# Mutations in a minibinder against UPF0235 protein DFE_0747

The target was UPF0235 protein DFE_0747 from Desulfovibrionaceae, or possibly one domain of it.

Target sequence: MAAVPEYAEQIDGAWWLKVWVQPGAKKSLLDGIHDGRLKIRLQAPAVENKANKALVAFVAKTFGIKRNRVALVRGEKSRAKTLVIDSETSPEWP

Starting binder sequence: SMEEWLKLADAYSKELAKEFEKVLEKDGAEAGEKFIEEVRQELEDLRNNAEQYADEDDIEIYKLFLKVLLAAFLQQVRKVRRSARRRRQ

Folding the sequences together gives this model.
Amino acid sequence: MAAVPEYAEQIDGAWWLKVWVQPGAKKSLLDGIHDGRLKIRLQAPAVENKANKALVAFVAKTFGIKRNRVALVRGEKSRAKTLVIDSETSPEWP
Amino acid sequence: SMEEWLKLADAYSKELAKEFEKVLEKDGAEAGEKFIEEVRQELEDLRNNAEQYADEDDIEIYKLFLKVLLAAFLQQVRKVRRSARRRRQ
Repeated sequence: MAAVPEYAEQIDGAWWLKVWVQPGAKKSLLDGIHDGRLKIRLQAPAVENKANKALVAFVAKTFGIKRNRVALVRGEKSRAKTLVIDSETSPEWP
Repeated sequence: SMEEWLKLADAYSKELAKEFEKVLEKDGAEAGEKFIEEVRQELEDLRNNAEQYADEDDIEIYKLFLKVLLAAFLQQVRKVRRSARRRRQ
């Protein structure tokens, strides 16, 4: 049983994921923790709507969750973002 | 399912309300009002751009989630204001 990382919290049967996003990377990857948030270097243009779409897809793939179970809820125009994962089971934490 | 998303909107509205209370306590009423406007604007922007973030089959559920979240948050704000007024009396 893996410990829940500081960037994630389970509330009412879902997982709330705090991330710090750096767009413009050559490939998407997890890059540690920044200020309590999962740092994600993201392969996407630094255009906010394209970066956000790429982020949702990357998180879904990384944690093995269907894309329609991941949603952006805060930080549309900020590097500091919050996503919700509609799953009662714990994601596999990296 | 839609029922699960509506429950999540309610739950997250309470988390936003807790953050609102912290802003009020630390930074005062003007900062609190700015926080409400920022949340409202951001949720409206996400809703207006939902097709860019959600697959076609999920757009309407995501839009509904965001609308319910905003409404629930504003209801929580009213509760916080009533509690603050009662403590003054």

All structures and outcomes here were computed predictions, not laboratory measurements.

## Leu8 to Ala and Leu46 to Met

With Leu8 to Ala and Leu46 to Met, predicted binding came out about equal to that of the starting design. In the binder's first helix, Leu8 had rested against target Ala14 and Asp86, whereas the short alanine only grazed target Ala14 and Val84. In the second helix, Met46 kept leucine's contacts with target Leu72, Val73 and Glu76. Neither mutation was kept.

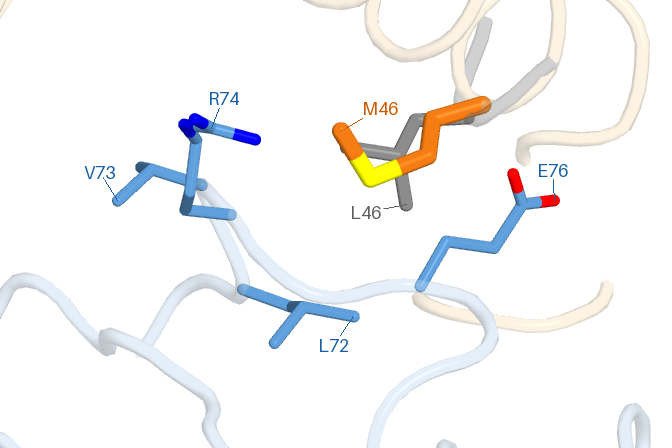
Leu46 to Met, with the old side chain in gray, the new one in orange, and target Leu72, Val73, Arg74 and Glu76 in blue. The close-ups each come from a single predicted structure, whose polar contacts are dashed; the text follows the consensus of the predictions, so the two can differ.

## Leu46 to Ile

The next mutant carried Leu46 to Ile. Predicted affinity for the target was maintained. Isoleucine kept leucine's partners and also reached target Arg74, while binder Glu42 lost its hydrogen bonds to the target backbone. The site seemed to accept various hydrophobic side chains of this size. Leu46 stayed.

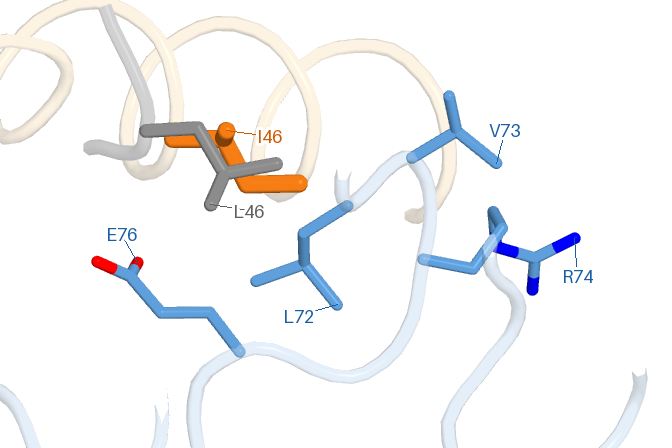
Leu46 to Ile beside target Leu72, Val73, Arg74 and Glu76.

## Glu42 to Ala

The predicted consequence of Glu42 to Ala was greatly weakened binding. From the second helix, Glu42 had formed a salt bridge with target Arg74 and hydrogen bonds to the backbone of target loop residues Gly75 and Glu76. Alanine can form neither, which probably explained the loss, although the mutant could not be placed reliably on the target. Glu42 was retained.

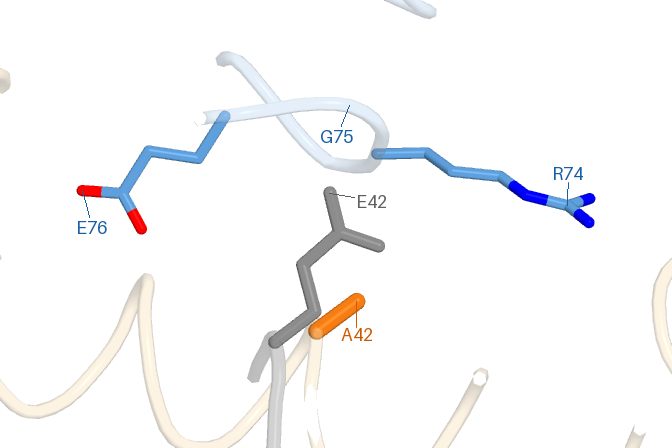
Glu42 to Ala with target Arg74, Gly75 and Glu76.

## Ser1 to Gln

Ser1 was changed to Gln, and no net effect on modelled binding followed. At the binder's N-terminus, serine had made no lasting contact, while glutamine hydrogen-bonded to the backbone of target Asn68. A bond from a mobile chain end may have been worth little. The mutation was set aside.

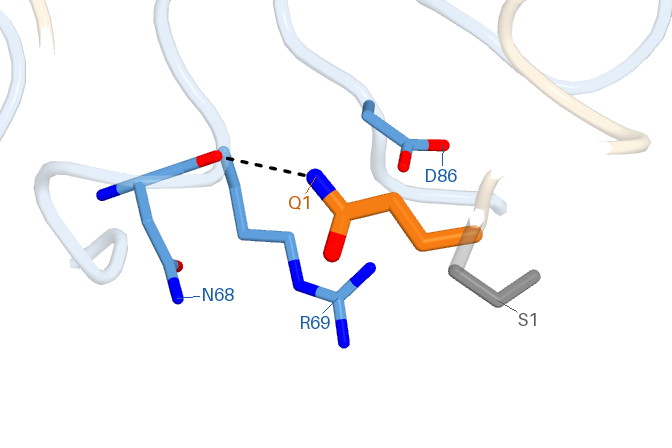
Ser1 to Gln near target Asn68, Arg69 and Asp86.

## Asp45 to Glu

With Asp45 to Glu, computed binding came out level with the starting design. Either acid at this second-helix position formed a salt bridge with target Lys77 while lying near the negative charge of target Glu76. The longer side chain apparently left that balance of attraction and repulsion intact. Asp45 stayed.

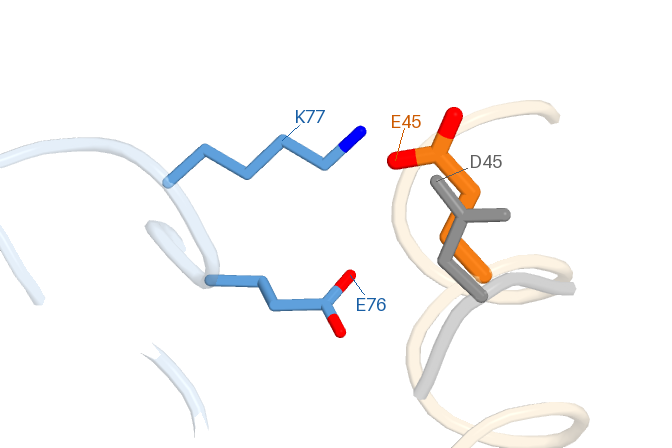
Asp45 to Glu beside target Glu76 and Lys77.

## Asp55 to Gln

This mutant carried Asp55 to Gln. Expected affinity held steady. In the binder loop after the second helix, a salt bridge with target Arg67 gave way to simple contact with the same residue, suggesting that the charge pair contributed little. The starting design remained the best design so far.

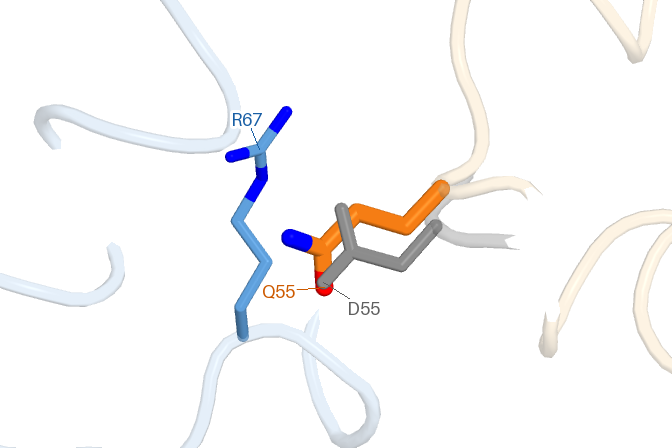
Asp55 to Gln next to target Arg67.

## Tyr53 to Asn

The consequence of Tyr53 to Asn was strengthened binding in the prediction. Late in the second helix, tyrosine had lain against target Asn49, Asn52 and Glu76, hydrogen-bonding to the last. Asparagine hydrogen-bonded to both target Asn52 and Glu76, so a compact amide may have suited this polar patch. Contacts along the first helix also shifted, leaving the cause uncertain. This mutant became the best design so far.

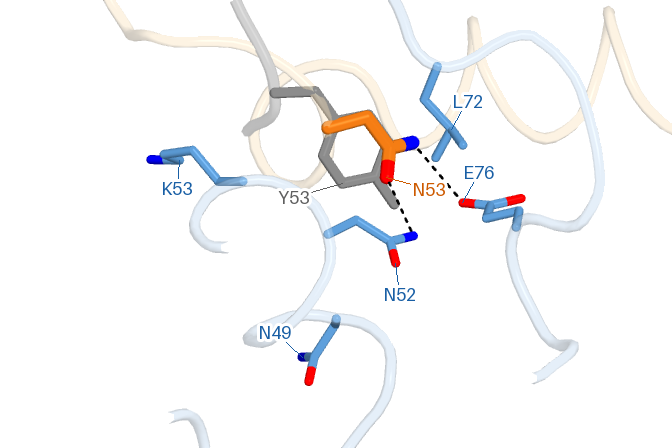
Tyr53 to Asn among target Asn49, Asn52, Lys53, Leu72 and Glu76.

## Glu15 to Ile and Tyr62 to Phe

The binder received Glu15 to Ile and Tyr62 to Phe. What followed was a severe impairment of predicted binding. In the first helix, Glu15 had touched target Ile11 and Trp16, close to the like charge of target Glu9. In the third, Tyr62 had met target Ala71 and hydrogen-bonded to the backbone of target Leu72. Phenylalanine lacks the hydroxyl for that bond, but with paired mutations and no dependable bound structure, neither could be blamed alone. Both were dropped.

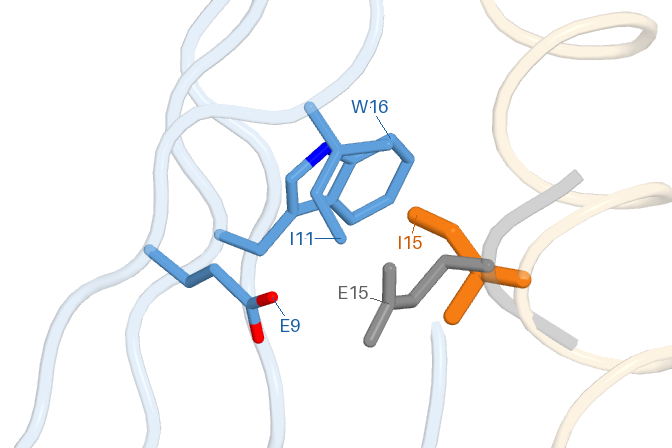
Glu15 to Ile with target Glu9, Ile11 and Trp16.

## Glu19 to Trp

With Glu19 to Trp, modelled binding came out far weaker than for the best design so far. Glu19, in the first helix, had formed a salt bridge with target Arg74, and the bulky, neutral tryptophan found no stable partner. Together with the result at binder Glu42, this suggested that target Arg74 favored acidic neighbors. Glu19 was retained.

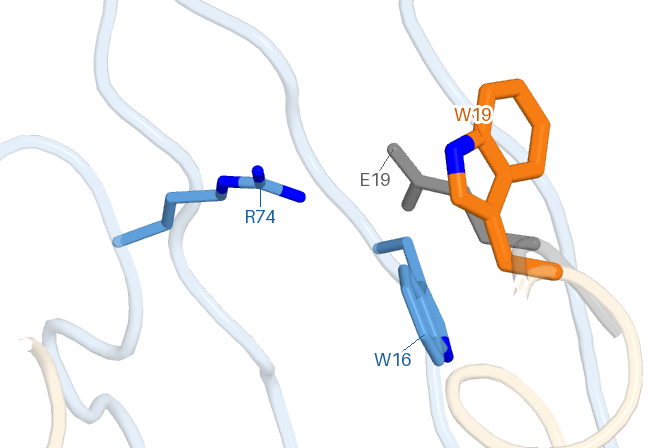
Glu19 to Trp near target Trp16 and Arg74.

## Glu15 to Val

Next came Glu15 to Val. Predicted affinity was maintained. Valine still touched target Ile11 and Trp16, and removing the negative charge near target Glu9 brought no evident benefit. Tolerance of a residue so like isoleucine pointed toward Tyr62 to Phe as the costly half of the earlier pair, without proving it. Glu15 stayed.

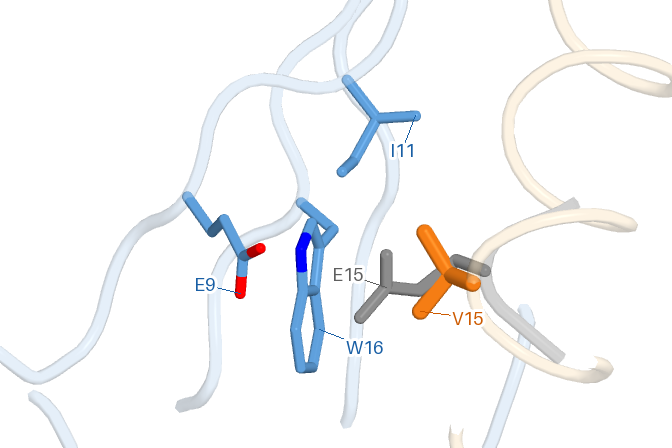
Glu15 to Val beside target Glu9, Ile11 and Trp16.

## Tyr12 to Leu

The computed consequence of Tyr12 to Leu was weakened binding. From the first helix, tyrosine had covered target strand residues Trp16, Val73 and Val84. Leucine kept target Trp16 and Val84 but exchanged Val73 for Ile11. A broad aromatic ring may have fitted this hydrophobic surface better than a smaller, branched side chain. The mutation was dropped.

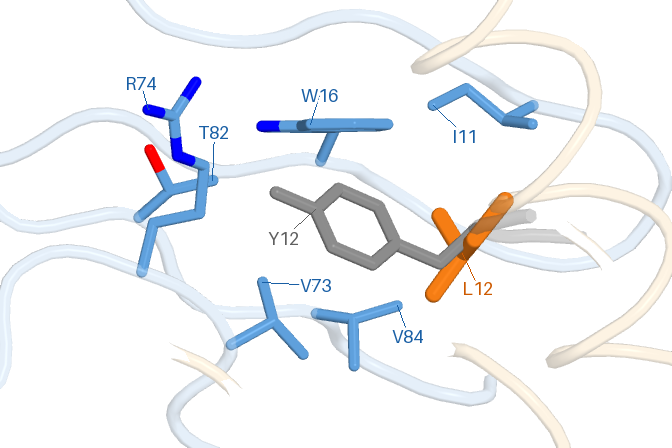
Tyr12 to Leu among target Ile11, Trp16, Val73 and Val84.

## Glu4 to Arg and Asn53 to Tyr

The binder was altered by Glu4 to Arg and Asn53 to Tyr, and an enhancement of predicted binding followed. Early in the first helix, Glu4 had paired with target Arg69 but sat near the like charge of target Asp86. Arginine instead formed a salt bridge with that aspartate and hydrogen-bonded to the backbone of target Asp12 and Gly13. Binder Tyr53 regained its original contacts.

Because position 53 had reverted, this mutant differed from the start only at Arg4. It outranked a design that had itself outranked the start, which implicated the arginine in the gain. It became the best design so far, carrying Arg4 and Tyr53 forward.

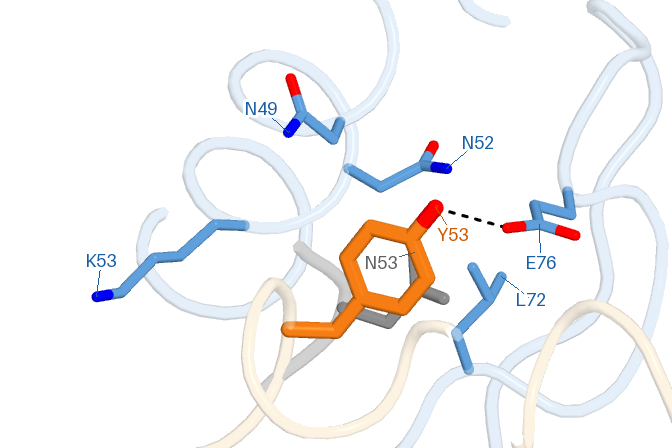
Asn53 to Tyr among target Asn49, Asn52, Lys53, Leu72 and Glu76.

## Leu16 to Phe and Asp55 to Asn

With Leu16 to Phe and Asp55 to Asn, expected binding came out far weaker than for the best design so far. Leu16, in the first helix, had only brushed target Arg74, whereas phenylalanine lay against target Trp16 and Arg74. Binder Asn55 turned a marginal contact with target Arg67 into a hydrogen bond. These contacts did not explain the large loss, and neither mutation was tested alone. Both were discarded.

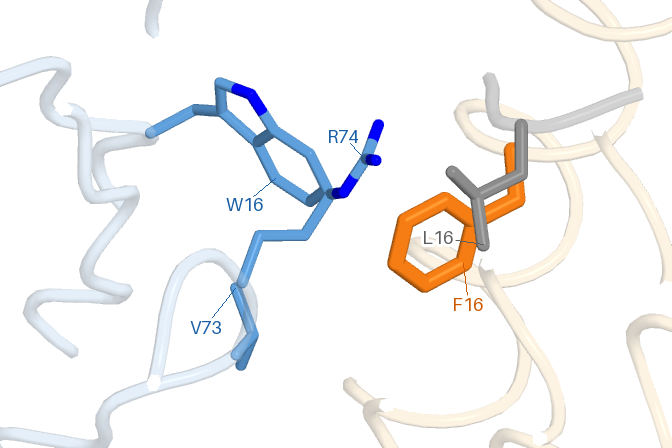
Leu16 to Phe with target Trp16, Val73 and Arg74.

## Arg4 to Ser

This mutant carried Arg4 to Ser. Modelled affinity worsened sharply. Serine hydrogen-bonded to target Asp86 but gave up the salt bridge and the backbone bonds to target Asp12 and Gly13. Arginine's charge and reach therefore both seemed useful, and Arg4 was retained.

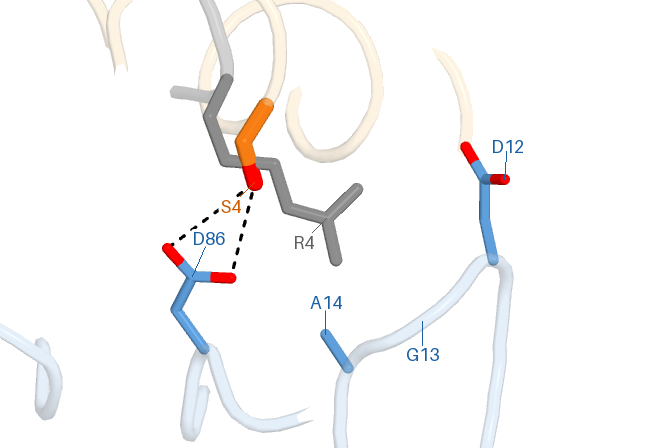
Arg4 to Ser near target Asp12, Gly13, Ala14 and Asp86.

## Leu8 to Met

Leu8 to Met resulted in weakened predicted binding. Leucine had contacted target Ala14, Trp16 and Asp86, and methionine traded target Trp16 for Val84. Nearby, binder Arg4 lost its bond to target Asp12 and approached the like charge of target Arg69, though it gained a salt bridge with target Glu88. The longer side chain may have unsettled this part of the interface. Leu8 stayed.

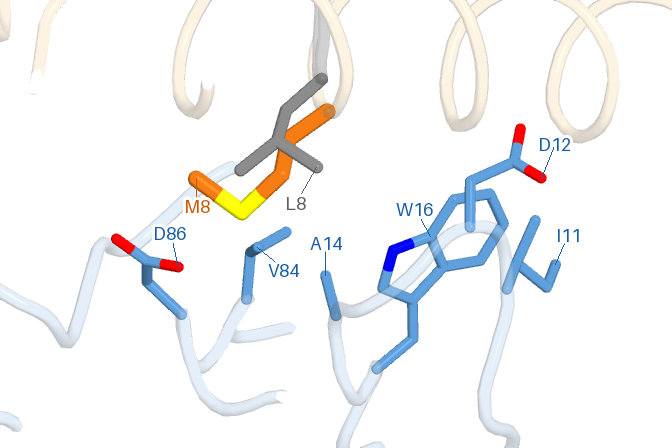
Leu8 to Met among target Ala14, Trp16, Val84 and Asp86.

## Asp58 to Tyr

Asp58 was changed to Tyr. What followed for computed binding was impairment. Both residues contacted target Asn68 from the third helix, so the ring gained no new partner, and binder Tyr53 lost touch with target Asn49. These small changes left the reason unclear. Asp58 was retained.

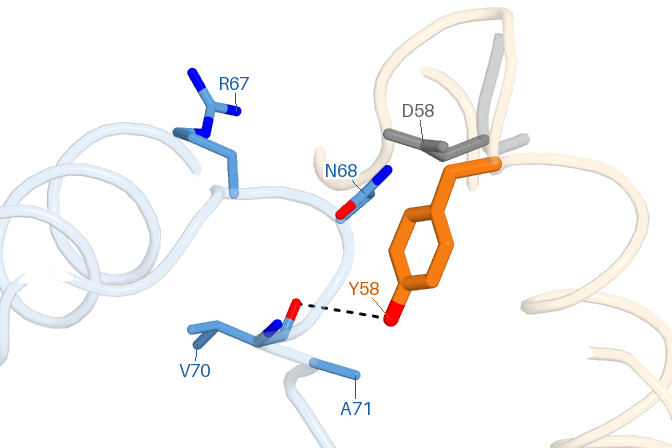
Asp58 to Tyr beside target Arg67, Asn68, Val70 and Ala71.

## Asn49 to Thr

With binder Asn49 to Thr, predicted binding came out weaker than for the best design so far. Either side chain hydrogen-bonded from the second helix to target Glu76, so the contacts did not account for the difference. Threonine's branching, generally unfavorable in helices, might have contributed. The mutation was dropped.

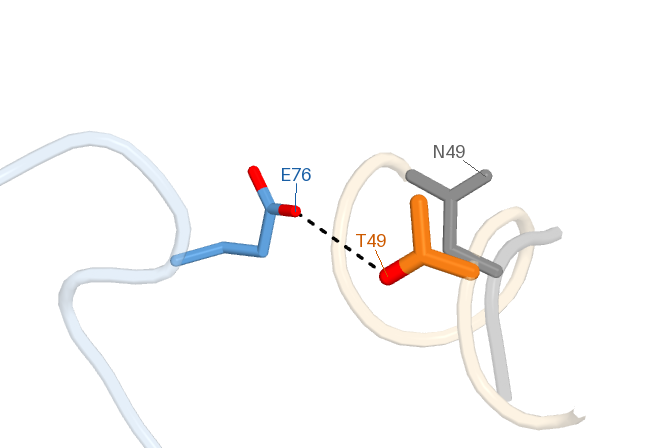
Binder Asn49 to Thr next to target Glu76.

## Tyr12 to Phe

This mutant carried Tyr12 to Phe. Predicted affinity improved. Tyrosine had contacted target Trp16, Val73 and Arg74, whereas phenylalanine settled against target Ile11, Ala14, Trp15, Trp16 and Val84. Losing the hydroxyl probably let the ring sit more fully on this largely nonpolar patch, while the earlier leucine result suggested that the ring itself mattered. Phe12 was kept.

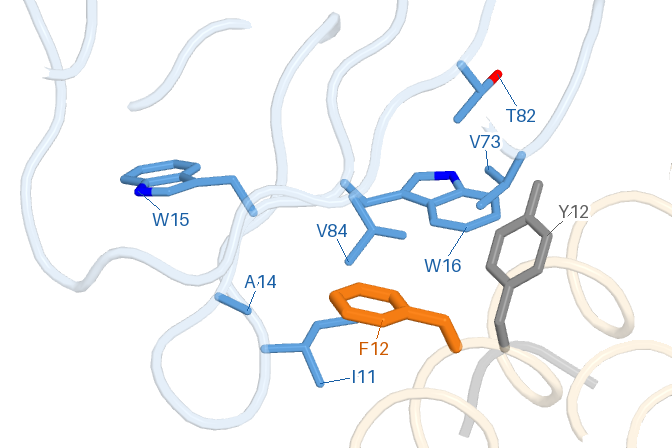
Tyr12 to Phe among target Ile11, Ala14, Trp15, Trp16, Val73 and Val84.

## The best design overall

The best design differed from the start by Glu4 to Arg and Tyr12 to Phe. Its predicted binding was far stronger, and its interface was modelled with confidence.

Final binder sequence: SMERWLKLADAFSKELAKEFEKVLEKDGAEAGEKFIEEVRQELEDLRNNAEQYADEDDIEIYKLFLKVLLAAFLQQVRKVRRSARRRRQ

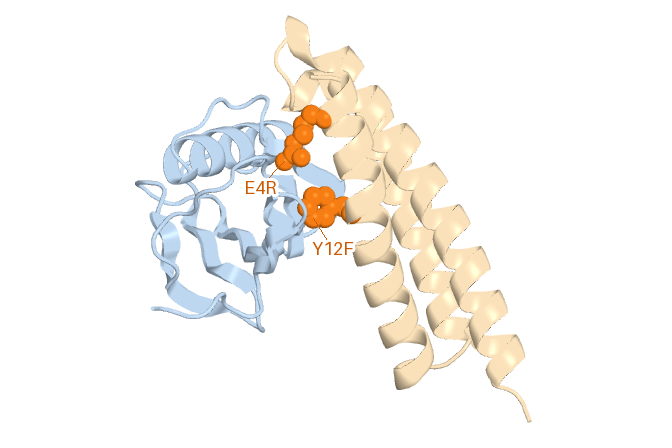
The whole final complex, with the target in pale blue, the binder in pale orange, and the changed side chains Arg4 and Phe12 as orange spheres.

## What this target wanted from a binder

In the first helix, the predictions favored a long, positive side chain at position 4, reaching target Asp86 and the loop backbone at target Asp12. They preferred leucine to methionine at position 8, and an aromatic ring without a hydroxyl at position 12, on the strands around target Trp16. They also favored acids at binder positions 19 and 42, both paired with target Arg74.

Binder position 46 accepted leucine or isoleucine against target Leu72 and Val73, and position 53 worked with hydrogen-bonding asparagine or tyrosine. Binder Tyr62 and its bond to the target backbone seemed worth keeping, on indirect evidence. Binder Trp5 and Phe65 added hydrophobic contact but were never varied, while positions 1, 15, 45 and 55 each tolerated a single substitution.

The predictions argued most strongly against removing the charges at binder positions 4, 19 and 42, and against the pairs Ile15 with Phe62 and Phe16 with Asn55. They also disfavored binder Leu12, Thr49 and Tyr58. Extra bulk or an added contact was not enough to improve predicted binding, which appeared to depend more on matching charges and a well-seated ring.